# A nanobody against Gem-associated protein 7-like isoform X2

The target is Gem-associated protein 7-like isoform X2 from Diaphorina citri, possibly one domain of it, and the binder is a 125-residue nanobody. Residues are numbered sequentially along each chain, not by an antibody scheme.

Target sequence: MDVDRTSSRSDEEIAAEMREKFLKTMSSLSGQPCTINMFERTVVTAEFQGTNSDLTEFYVRNLKTPIGTFHEHALLRVDDIVDIEI

Starting binder: QVQLVESGGGVVQTGDSLMLSCTVSGHTSSIFALGWFRQTPRKQREFVAAIFSFNDFPIYGNSVKGRFTVSRDNAKNMVYLRMNSLKPEDTAVYFCAVDLDGDGLGVNPNEYDYWGQGTQVTVSS

Backbone model:
């Protein structure tokens, strides 16, 4: 929320606000089926569930790997993710 | 107040590539997300892609799966949509949009505060 009458906030304040908003957005995707493109050309499908407060891990359910492995619960490192398709 | 101007639309053939650009100007300090949407006559705007200010993280709609890439150049306040392997189904008016305060999914057009005028992309068979 930005109600400051001055036109400037510190870079740290802006970054923290954007991080909090991203957390809320990703949490609202909870339950959303998605395709997750990982580095090393690995493509998985899963149901997005949430992220940790550091935004370094995504929690997913019903993860299916390219070789057919199924994981009811999985944590994916955000640094290993290229993008998400929904 | 934010202004958005799209460019790069045109008529291309099936299988071609095209890059759309969006120039973002005005009061840009609190941008949460920049999104690309498309619309055909008589249909609702369809989510194509978004890029979030957090880590420039991209999200794509399922209909463009692996064919489109969103990126941004923060120094120039530009957002790009690179469209590869174009199909007749991609024919639409493409809009860029800005979400300042981010209380939604980022994929819902109703969450975006400012919109460009759109650029037509037509893909011939």
């Amino acid at each position: 929320m930005d109600v400051d009458r001055t036109s400037s906030r510190s870079d740290e304040e802006i970054a923290a606000e954007m991080r909090e908003k991203f957390l809320k957005t990703m949490s609202s995707l909870s339950g959303q089926p998605c395709t997750i493109n990982m580095f090393e050309r690995t493509v998985v499908t899963a149901e997005f569930q949430g992220t940790n407060s550091d935004l370094t891990e995504f929690y997913v359910r019903n993860l299916k790997t390219p070789i057919g492995t199924f994981h009811e619960h999985a944590l994916l490192r955000v640094d290993d993710i290229v993008d998400i398709e929904i | 107040q934010v202004q958005l101007v799209e460019s790069g639309g045109g008529v291309v053939q099936t299988g071609d590539s095209l890059m759309l650009s969006c120039t973002v100007s005005g009061h840009t300090s609190s941008i949460f997300a920049l999104g690309w949407f498309r619309q055909t006559p008589r249909k609702q705007r369809e989510f194509v892609a978004a890029i979030f200010s957090f880590n420039d993280f991209p999200i794509y709609g399922n209909s463009v799966k692996g064919r489109f890439t969103v990126s941004r150049d923060n120094a120039k306040n530009m957002v790009y949509l690179r469209m590869n392997s174009l199909k007749p189904e991609d024919t639409a008016v493409y809009f860029c949009a800005v979400d300042l305060d981010g209380d939604g999914l980022g994929v819902n057009p109703n969450e975006y505060d400012y919109w460009g005028q759109g650029t037509q992309v037509t893909v011939s068979s």

The starting binder rests Phe32 of CDR1 and Phe52, Phe54 and Phe57 of CDR2 around target Phe22, while CDR3 reaches target Lys21, Thr25 and Ser28. Its framework residues Tyr60 and Asn62 pair, backbone to backbone, with Ile84 and Ile86 in the target's last strand.

All structures and binding outcomes here are computed predictions, not measurements. Each trial mutates the incumbent, the best design so far, and is judged against it.

## The target's N-terminal segment and the loops around it

Trial 1 changes Phe52 to Leu, Pro58 to Arg and Asp101 to Gly. The original residues respectively touch target Phe22 and Thr25, rest on target Asp83, and form a salt bridge with target Lys21. The predicted verdict is neutral for binding, so the incumbent stays. Leu52 keeps only Phe22, Gly101 retains just a backbone hydrogen bond to Lys21, and Arg58 pairs its backbone with target Ile84. Gains and losses may cancel.

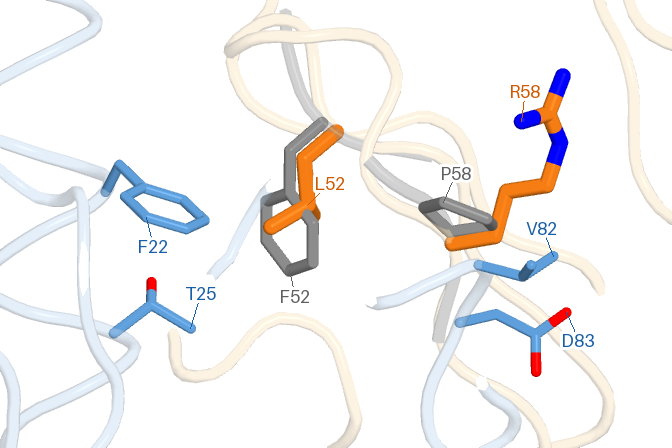
Pro58 to Arg and Phe52 to Leu near target Phe22, Thr25 and Asp83, with old side chains gray, new ones orange and target residues blue. These views use one predicted model apiece and draw its polar contacts as dashes; the text follows the consensus of the predictions, so the two can differ.

Trial 2 combines Asp101 to Gly, again at target Lys21, with Val107 to Pro, where valine grazes target Ile86. The pair seems to help predicted binding, and this variant becomes the incumbent. Pro107 packs on target Leu29 and Ile86, and binder Phe47 replaces Ile59 against Ile86. The salt bridge appears dispensable, perhaps offset by this nonpolar packing.

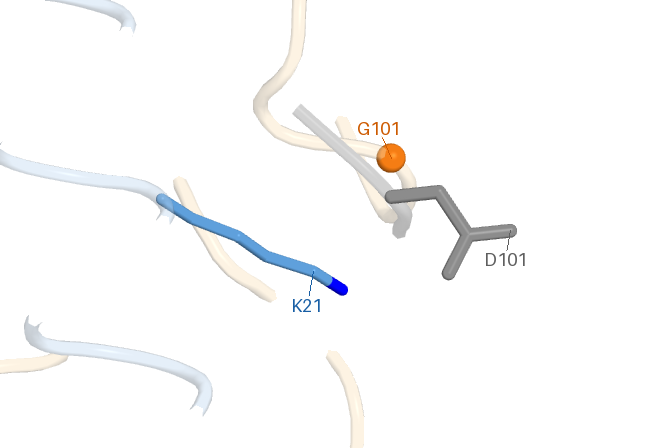
Asp101 to Gly beside target Lys21.

Trial 3 makes Phe54 to Leu, Phe57 to Ala, Gly101 to Ile and Gly106 to Asp. Phe54 covers target Met18, Arg19 and Leu55, and Phe57 covers target Phe22, Phe58, Ile81 and Ile84; the glycines lie by target Lys21 and Thr25. Were the binder to take these on, the expected result would be a large loss of binding. No reliable pose emerges. Removing two packed rings is a plausible cause, as is restricting the glycine backbones.

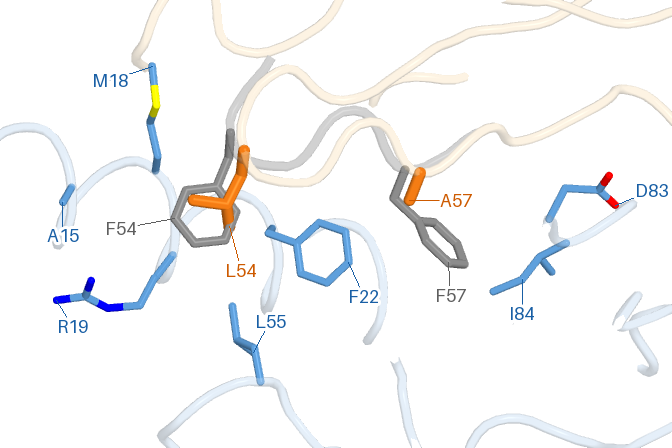
Phe54 to Leu and Phe57 to Ala among target Met18, Phe22, Leu55 and Ile84.

Trial 4 changes His27 to Asn, Ser29 to Met and Ser30 to Phe in CDR1, where only the serines brush target Met18. Once these are introduced, the nanobody is predicted to bind more weakly. Phe30 finds target Ile14, but binder Gly104 loses its hydrogen bond to target Thr25, so the peripheral contact may come at CDR3's expense.

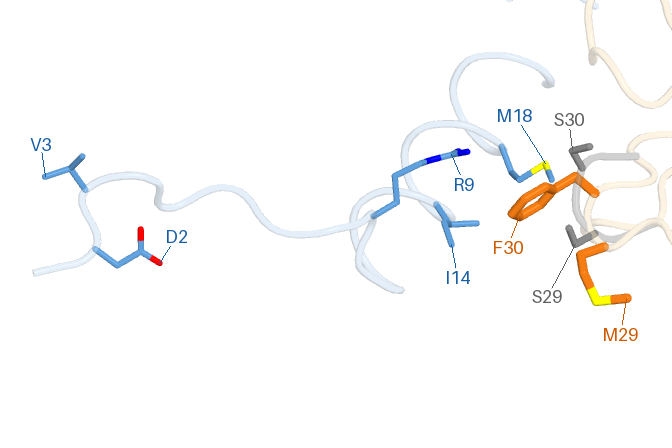
Ser30 to Phe and Ser29 to Met near target Ile14 and Met18.

## CDR2 and the target's hydrophobic patch

Trial 5 makes Asp56 to Gly, Phe57 to Met, Gly101 to Thr and Gly106 to Gln. Asp56 has no lasting contact, Phe57 fills the patch around target Phe58, and the glycines border target Lys21 and Thr25. With these introduced, predicted affinity falls sharply, and the binder cannot be placed with confidence. As in trial 3, Phe57 and both glycines go together, leaving the cause unresolved.

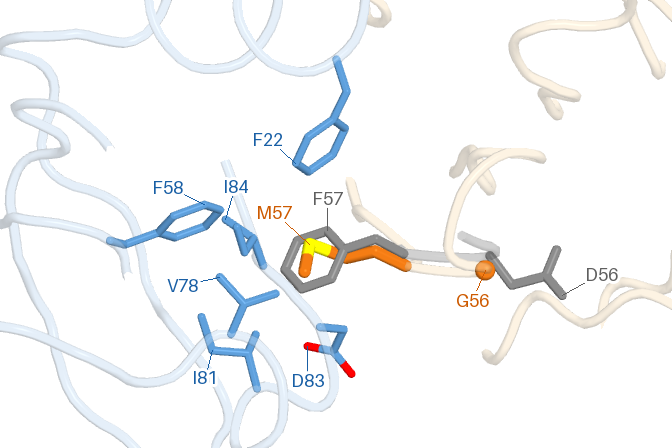
Phe57 to Met and Asp56 to Gly near target Phe22, Phe58, Ile81 and Ile84.

Trial 6 brings Phe32 to Tyr, Phe54 to Lys, Phe57 to Leu and Glu111 to Gln. Phe32 lies on target Met18, Lys21, Phe22 and Thr25, Phe54 on target Met18, Arg19 and Leu55, and Phe57 in the patch; Glu111 is clear of the target. Predicted affinity improves, and all four mutations enter the incumbent.

The pose shifts from target Phe22 toward target Leu55, which now meets binder Tyr32, Phe52 and Lys54. Binder Lys54 and Asn55 hydrogen-bond to the backbone of target Ser53 and Leu55 respectively, and Leu57 packs on target Phe58 and Ile81. Lysine plausibly suits this loop because it offers both a nonpolar stem and a hydrogen-bonding tip, though no mutation is isolated.

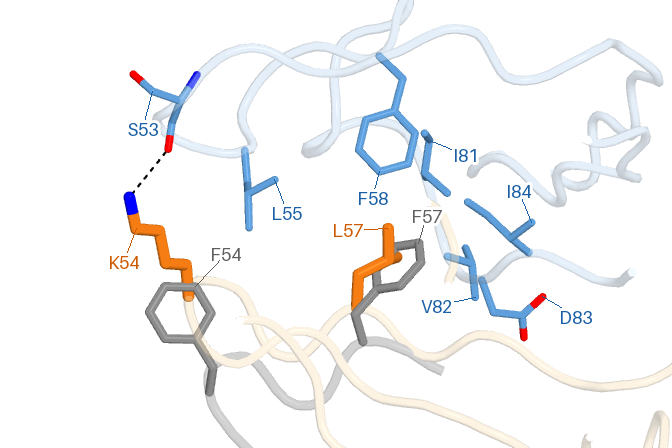
Phe57 to Leu and Phe54 to Lys with target Ser53, Leu55, Phe58 and Ile81.

## CDR3 and the rim of the site

Trial 7 changes Leu34 to Met, Pro107 to Val and Gln111 to Glu. Only Pro107 touches the target, at Gln32 and Ile86. The computed verdict is neutral, and the incumbent stands. Val107 still packs on Ile86, suggesting that either small nonpolar residue serves in this pose.

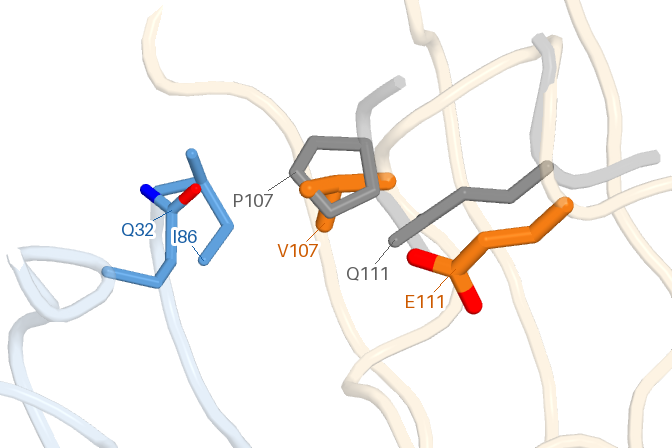
Pro107 to Val and Gln111 to Glu, shown with target Gln32 and Ile86.

Trial 8 makes Lys54 to Ile and Leu105 to Tyr. Lys54 engages target Ser53 and Leu55, while Leu105 nestles among target Gln32, Cys34, Phe48 and Ile84. The change seems to hurt predicted binding. The binder slides back toward the N-terminal segment, with Ile54 on target Met18 and Phe22 and Tyr105 on target Ser28 and Leu29. Isoleucine cannot make lysine's side-chain hydrogen bond, and tyrosine may be too large for leucine's niche.

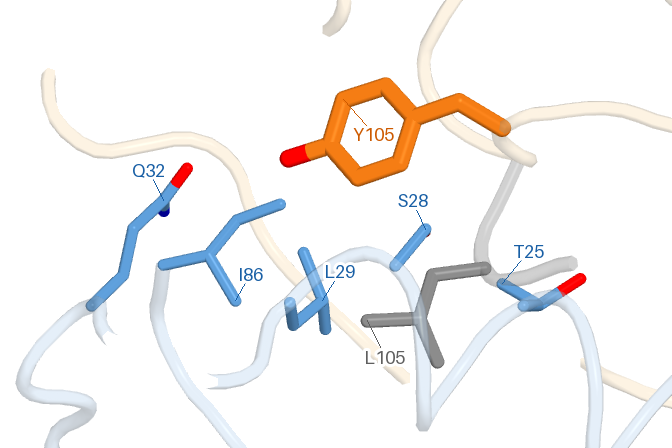
Leu105 to Tyr near target Ser28, Leu29 and Gln32, with the old binder laid onto the new pose.

Trial 9 changes Ser29 to Phe, Asp56 to Gly and Asn110 to Glu, none of which holds a contact with the target. Were the binder to adopt them, predicted binding would improve, so all three are carried forward. The new residues also stay off the target, and contacts do not explain the gain.

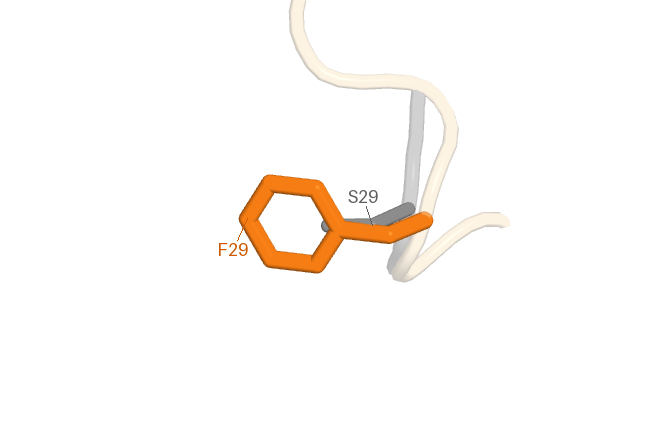
Ser29 to Phe, with no target residue close enough to draw.

## The target's sheet and the loops that grip it

Trial 10 makes Phe52 to Ile, Asn55 to Val, Leu57 to Phe and Pro107 to His. Phe52 packs on target Leu55 and Phe58, Asn55 bonds to target Leu55's backbone, Leu57 touches target Phe58, Ile81 and Ile84, and Pro107 rests on target Ile86. Once mutated, the binder is expected to be weaker. Phe57 spreads farther and His107 hydrogen-bonds to target Gln32, but Ile52 scarcely reaches Leu55, Val55 loses the hydrogen bond, and Tyr32 lets go. The hold on the Leu55 loop may matter more than added contact elsewhere.

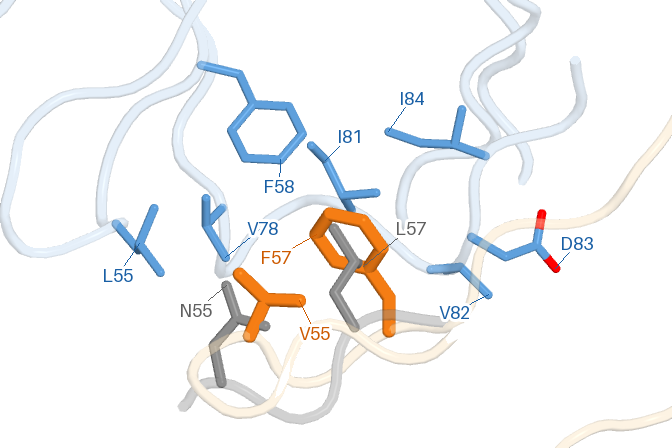
Leu57 to Phe and Asn55 to Val against target Leu55, Phe58, Val78 and Ile81.

Trial 11 brings Asn55 to Asp, Pro58 to Gln, Asp103 to Thr and Leu105 to Arg. Asn55 contacts target Leu55 and Val78, Pro58 lies along target Asp83 and Ile84, Asp103 skims target Phe48, and Leu105 occupies its niche. With these in place, computed affinity drops steeply, and no dependable pose remains. Placing charges against nonpolar surface at positions 55 and 105 is a likely cost.

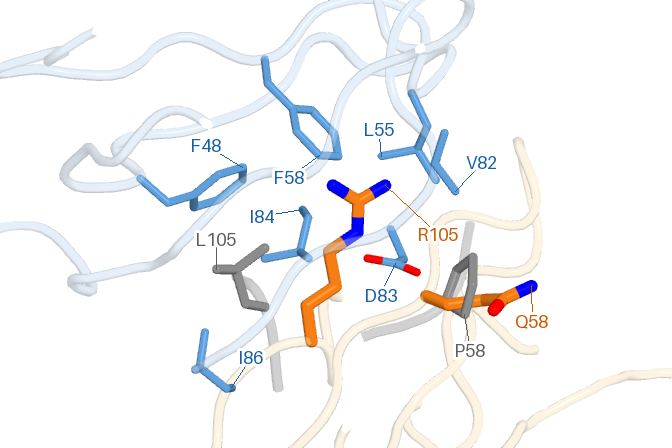
Leu105 to Arg and Pro58 to Gln near target Phe48, Asp83 and Ile84, with the variant laid onto the earlier design's pose.

Trial 12 changes Asp99 to Ser and Pro109 to Val, both CDR3 positions without stable target contact. Predicted affinity worsens. Neither replacement engages the target, so any cause is presumably indirect, perhaps in the loop's shape.

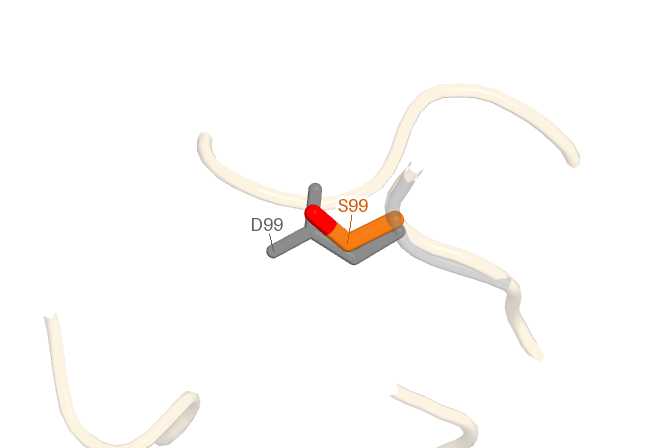
Asp99 to Ser, with no target residue within drawing range.

Trial 13 makes Asn55 to His, Leu57 to Asp, Pro58 to Glu and Leu105 to Ile. The old residues hold target Leu55, the Phe58 patch, Asp83 and the Phe48 niche, respectively. The predicted verdict is strongly destabilizing for binding, with no trustworthy pose. Asp57 would bury a charge and Glu58 would face the like-charged target Asp83; either could be costly.

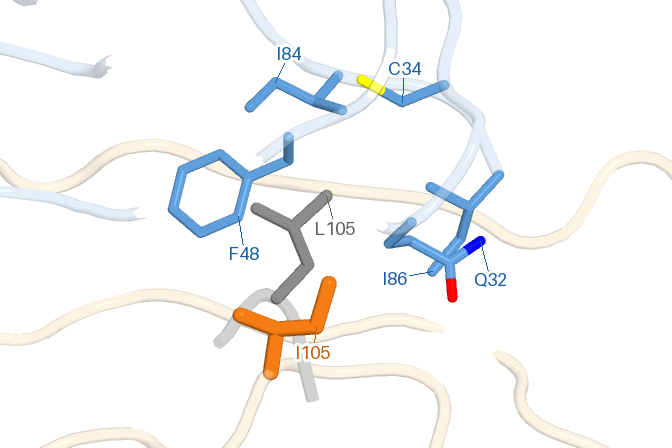
Leu105 to Ile among target Gln32, Cys34, Phe48 and Ile84, with the variant laid onto the earlier design's pose.

Trial 14 changes Gly104, which just reaches target Phe48, to Trp, and the neighboring Leu105, seated in its niche, to Met. The pair seems to hurt predicted binding badly. Trp104 only grazes Phe48, and Met105 makes no lasting contact. Methionine may fit poorly, or the loss of glycine may bend the loop away.

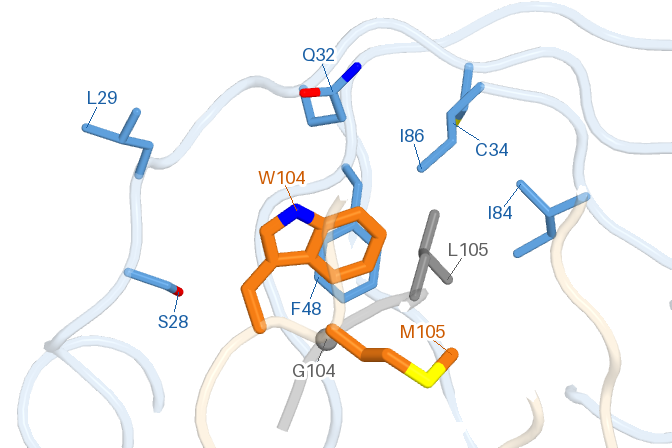
Leu105 to Met and Gly104 to Trp near target Gln32, Cys34, Phe48 and Ile84.

Trial 15 brings Tyr32 to Ala, Leu57 to Tyr, Pro58 to Ser and Asp103 to Ile, at positions facing target Leu55, Phe58, Asp83 and Phe48 in turn. Were the binder to take them on, a large loss of binding would be expected. Its placement becomes uncertain. Alanine probably cannot reach Leu55, and tyrosine may crowd the hydrophobic patch.

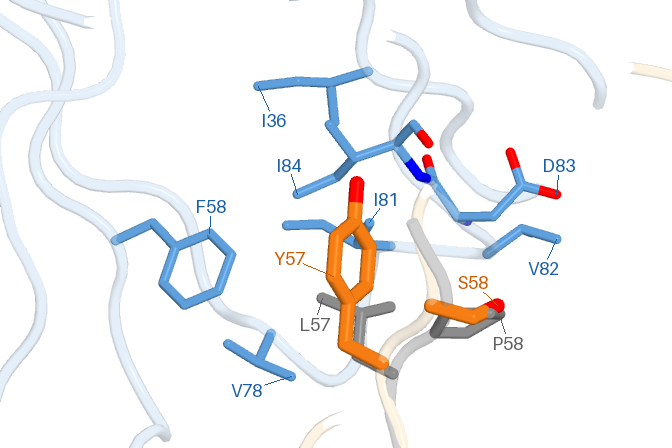
Leu57 to Tyr and Pro58 to Ser near target Phe58, Ile81 and Asp83, with the variant laid onto the earlier design's pose.

Trial 16 makes Phe52 to Lys, Leu57 to Gly and Gly104 to Ile. The first two share target Phe58, and Gly104 skirts target Phe48. Once these are introduced, the modelled binder is far weaker. It docks differently, with Lys52 forming salt bridges to target Asp83 and Glu85, and Ile104 packing on target Thr25, Leu29, Ile84 and Ile86. These contacts apparently cannot replace CDR2's hydrophobic core.

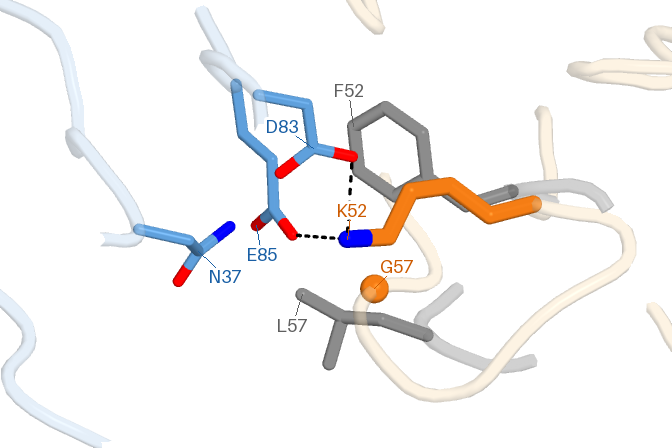
Leu57 to Gly and Phe52 to Lys near target Asp83 and Glu85, with the old binder laid onto the new pose.

Trial 17 changes Lys54, which touches target Ser53, Asp54 and Leu55, to Arg, and Leu57, in the Phe58 patch, to Ala. With both introduced, predicted affinity plunges. Arg54 keeps only Leu55, Ala57 merely brushes target Val78, and binder Phe52 loses Leu55. An emptied patch and the missing Ser53 hydrogen bond probably both contribute.

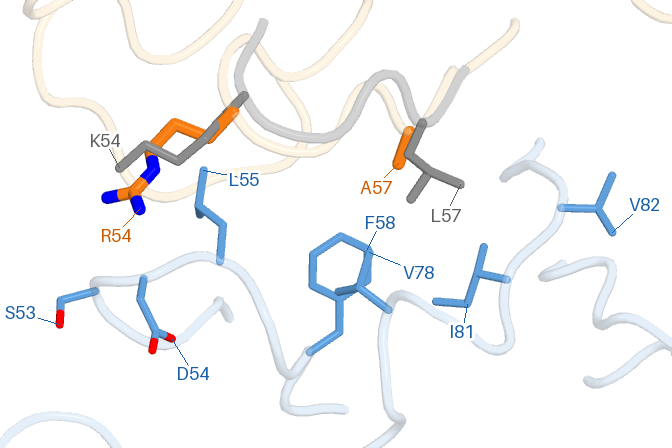
Leu57 to Ala and Lys54 to Arg with target Ser53, Leu55, Phe58 and Val78.

Trial 18 makes Leu57 to Ile in the same patch and Pro58 to Arg beside target Asp83 and Ile84. Predicted affinity worsens greatly. Ile57 keeps leucine's partners and adds target Val78, and Arg58 hydrogen-bonds to the backbone of target Val82, although binder Phe52 loses target Leu55. The contacts hardly explain so large a drop. Arg58 appeared in the neutral trial 1, so isoleucine's branching or a need for proline in the shifted pose may be responsible.

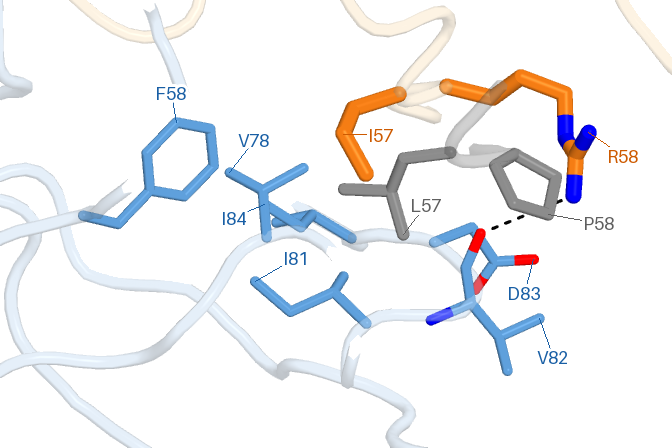
Leu57 to Ile and Pro58 to Arg along target Phe58, Val78, Val82 and Ile84.

Trial 19 changes Asp99 to Ser, Gly106 to Gln and Pro109 to Val, all without persistent target contact. The predicted verdict is neutral, and the incumbent remains. Comparison with trial 12 suggests that Gln106 offsets the other two mutations, but none touches the target and the mechanism is unclear.

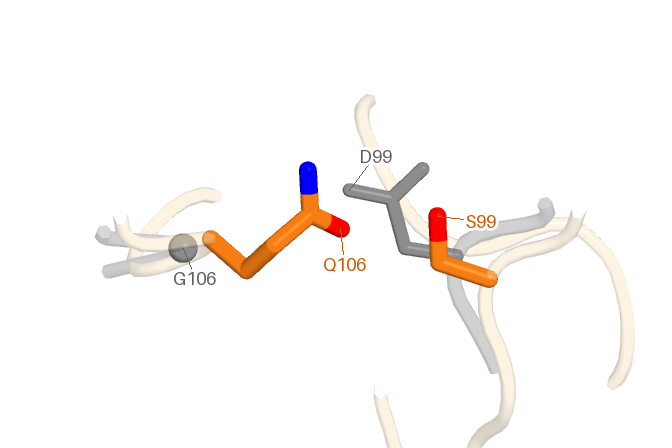
Asp99 to Ser and Gly106 to Gln, with no target residue near enough to show.

## What the target asks of a binder

The best design is that of trial 9, which also carries the mutations of trials 2 and 6. It is predicted to bind far better than the start, with moderate confidence in the interface.

Final binder: QVQLVESGGGVVQTGDSLMLSCTVSGHTFSIYALGWFRQTPRKQREFVAAIFSKNGLPIYGNSVKGRFTVSRDNAKNMVYLRMNSLKPEDTAVYFCAVDLGGDGLGPNPEQYDYWGQGTQVTVSS

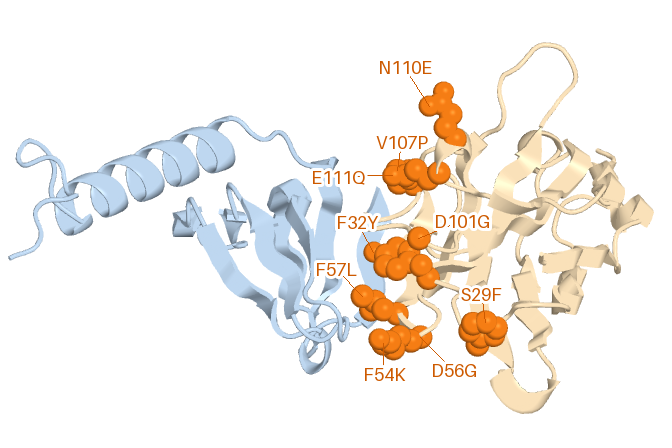
The final complex, with the target pale blue, the binder pale orange and side chains that differ from the start as orange spheres.

The predictions favor a binder that pairs with the target's last strand, through the backbone of Pro58, Tyr60 and Asn62, with Lys65 forming a salt bridge to target Asp83. On either side they favor a fitted leucine: Leu57 against target Phe58, Ile81 and Ile84, and Leu105 among target Gln32, Cys34, Phe48 and Ile84. The target's Leu55 loop is best served by aromatic rings at binder positions 32 and 52 and hydrogen-bonding side chains at 54 and 55, here lysine and asparagine. Proline or valine at 107 covers target Ile86.

The predictions disfavor charge or a marked change of size at 57 and 105, bulk at 104, and trading hydrophobic packing for salt bridges. In the shifted pose, every variant that replaces either leucine or Pro58 fares worse, even with conservative substitutions, although those mutations always come with others and their separate costs remain inferred.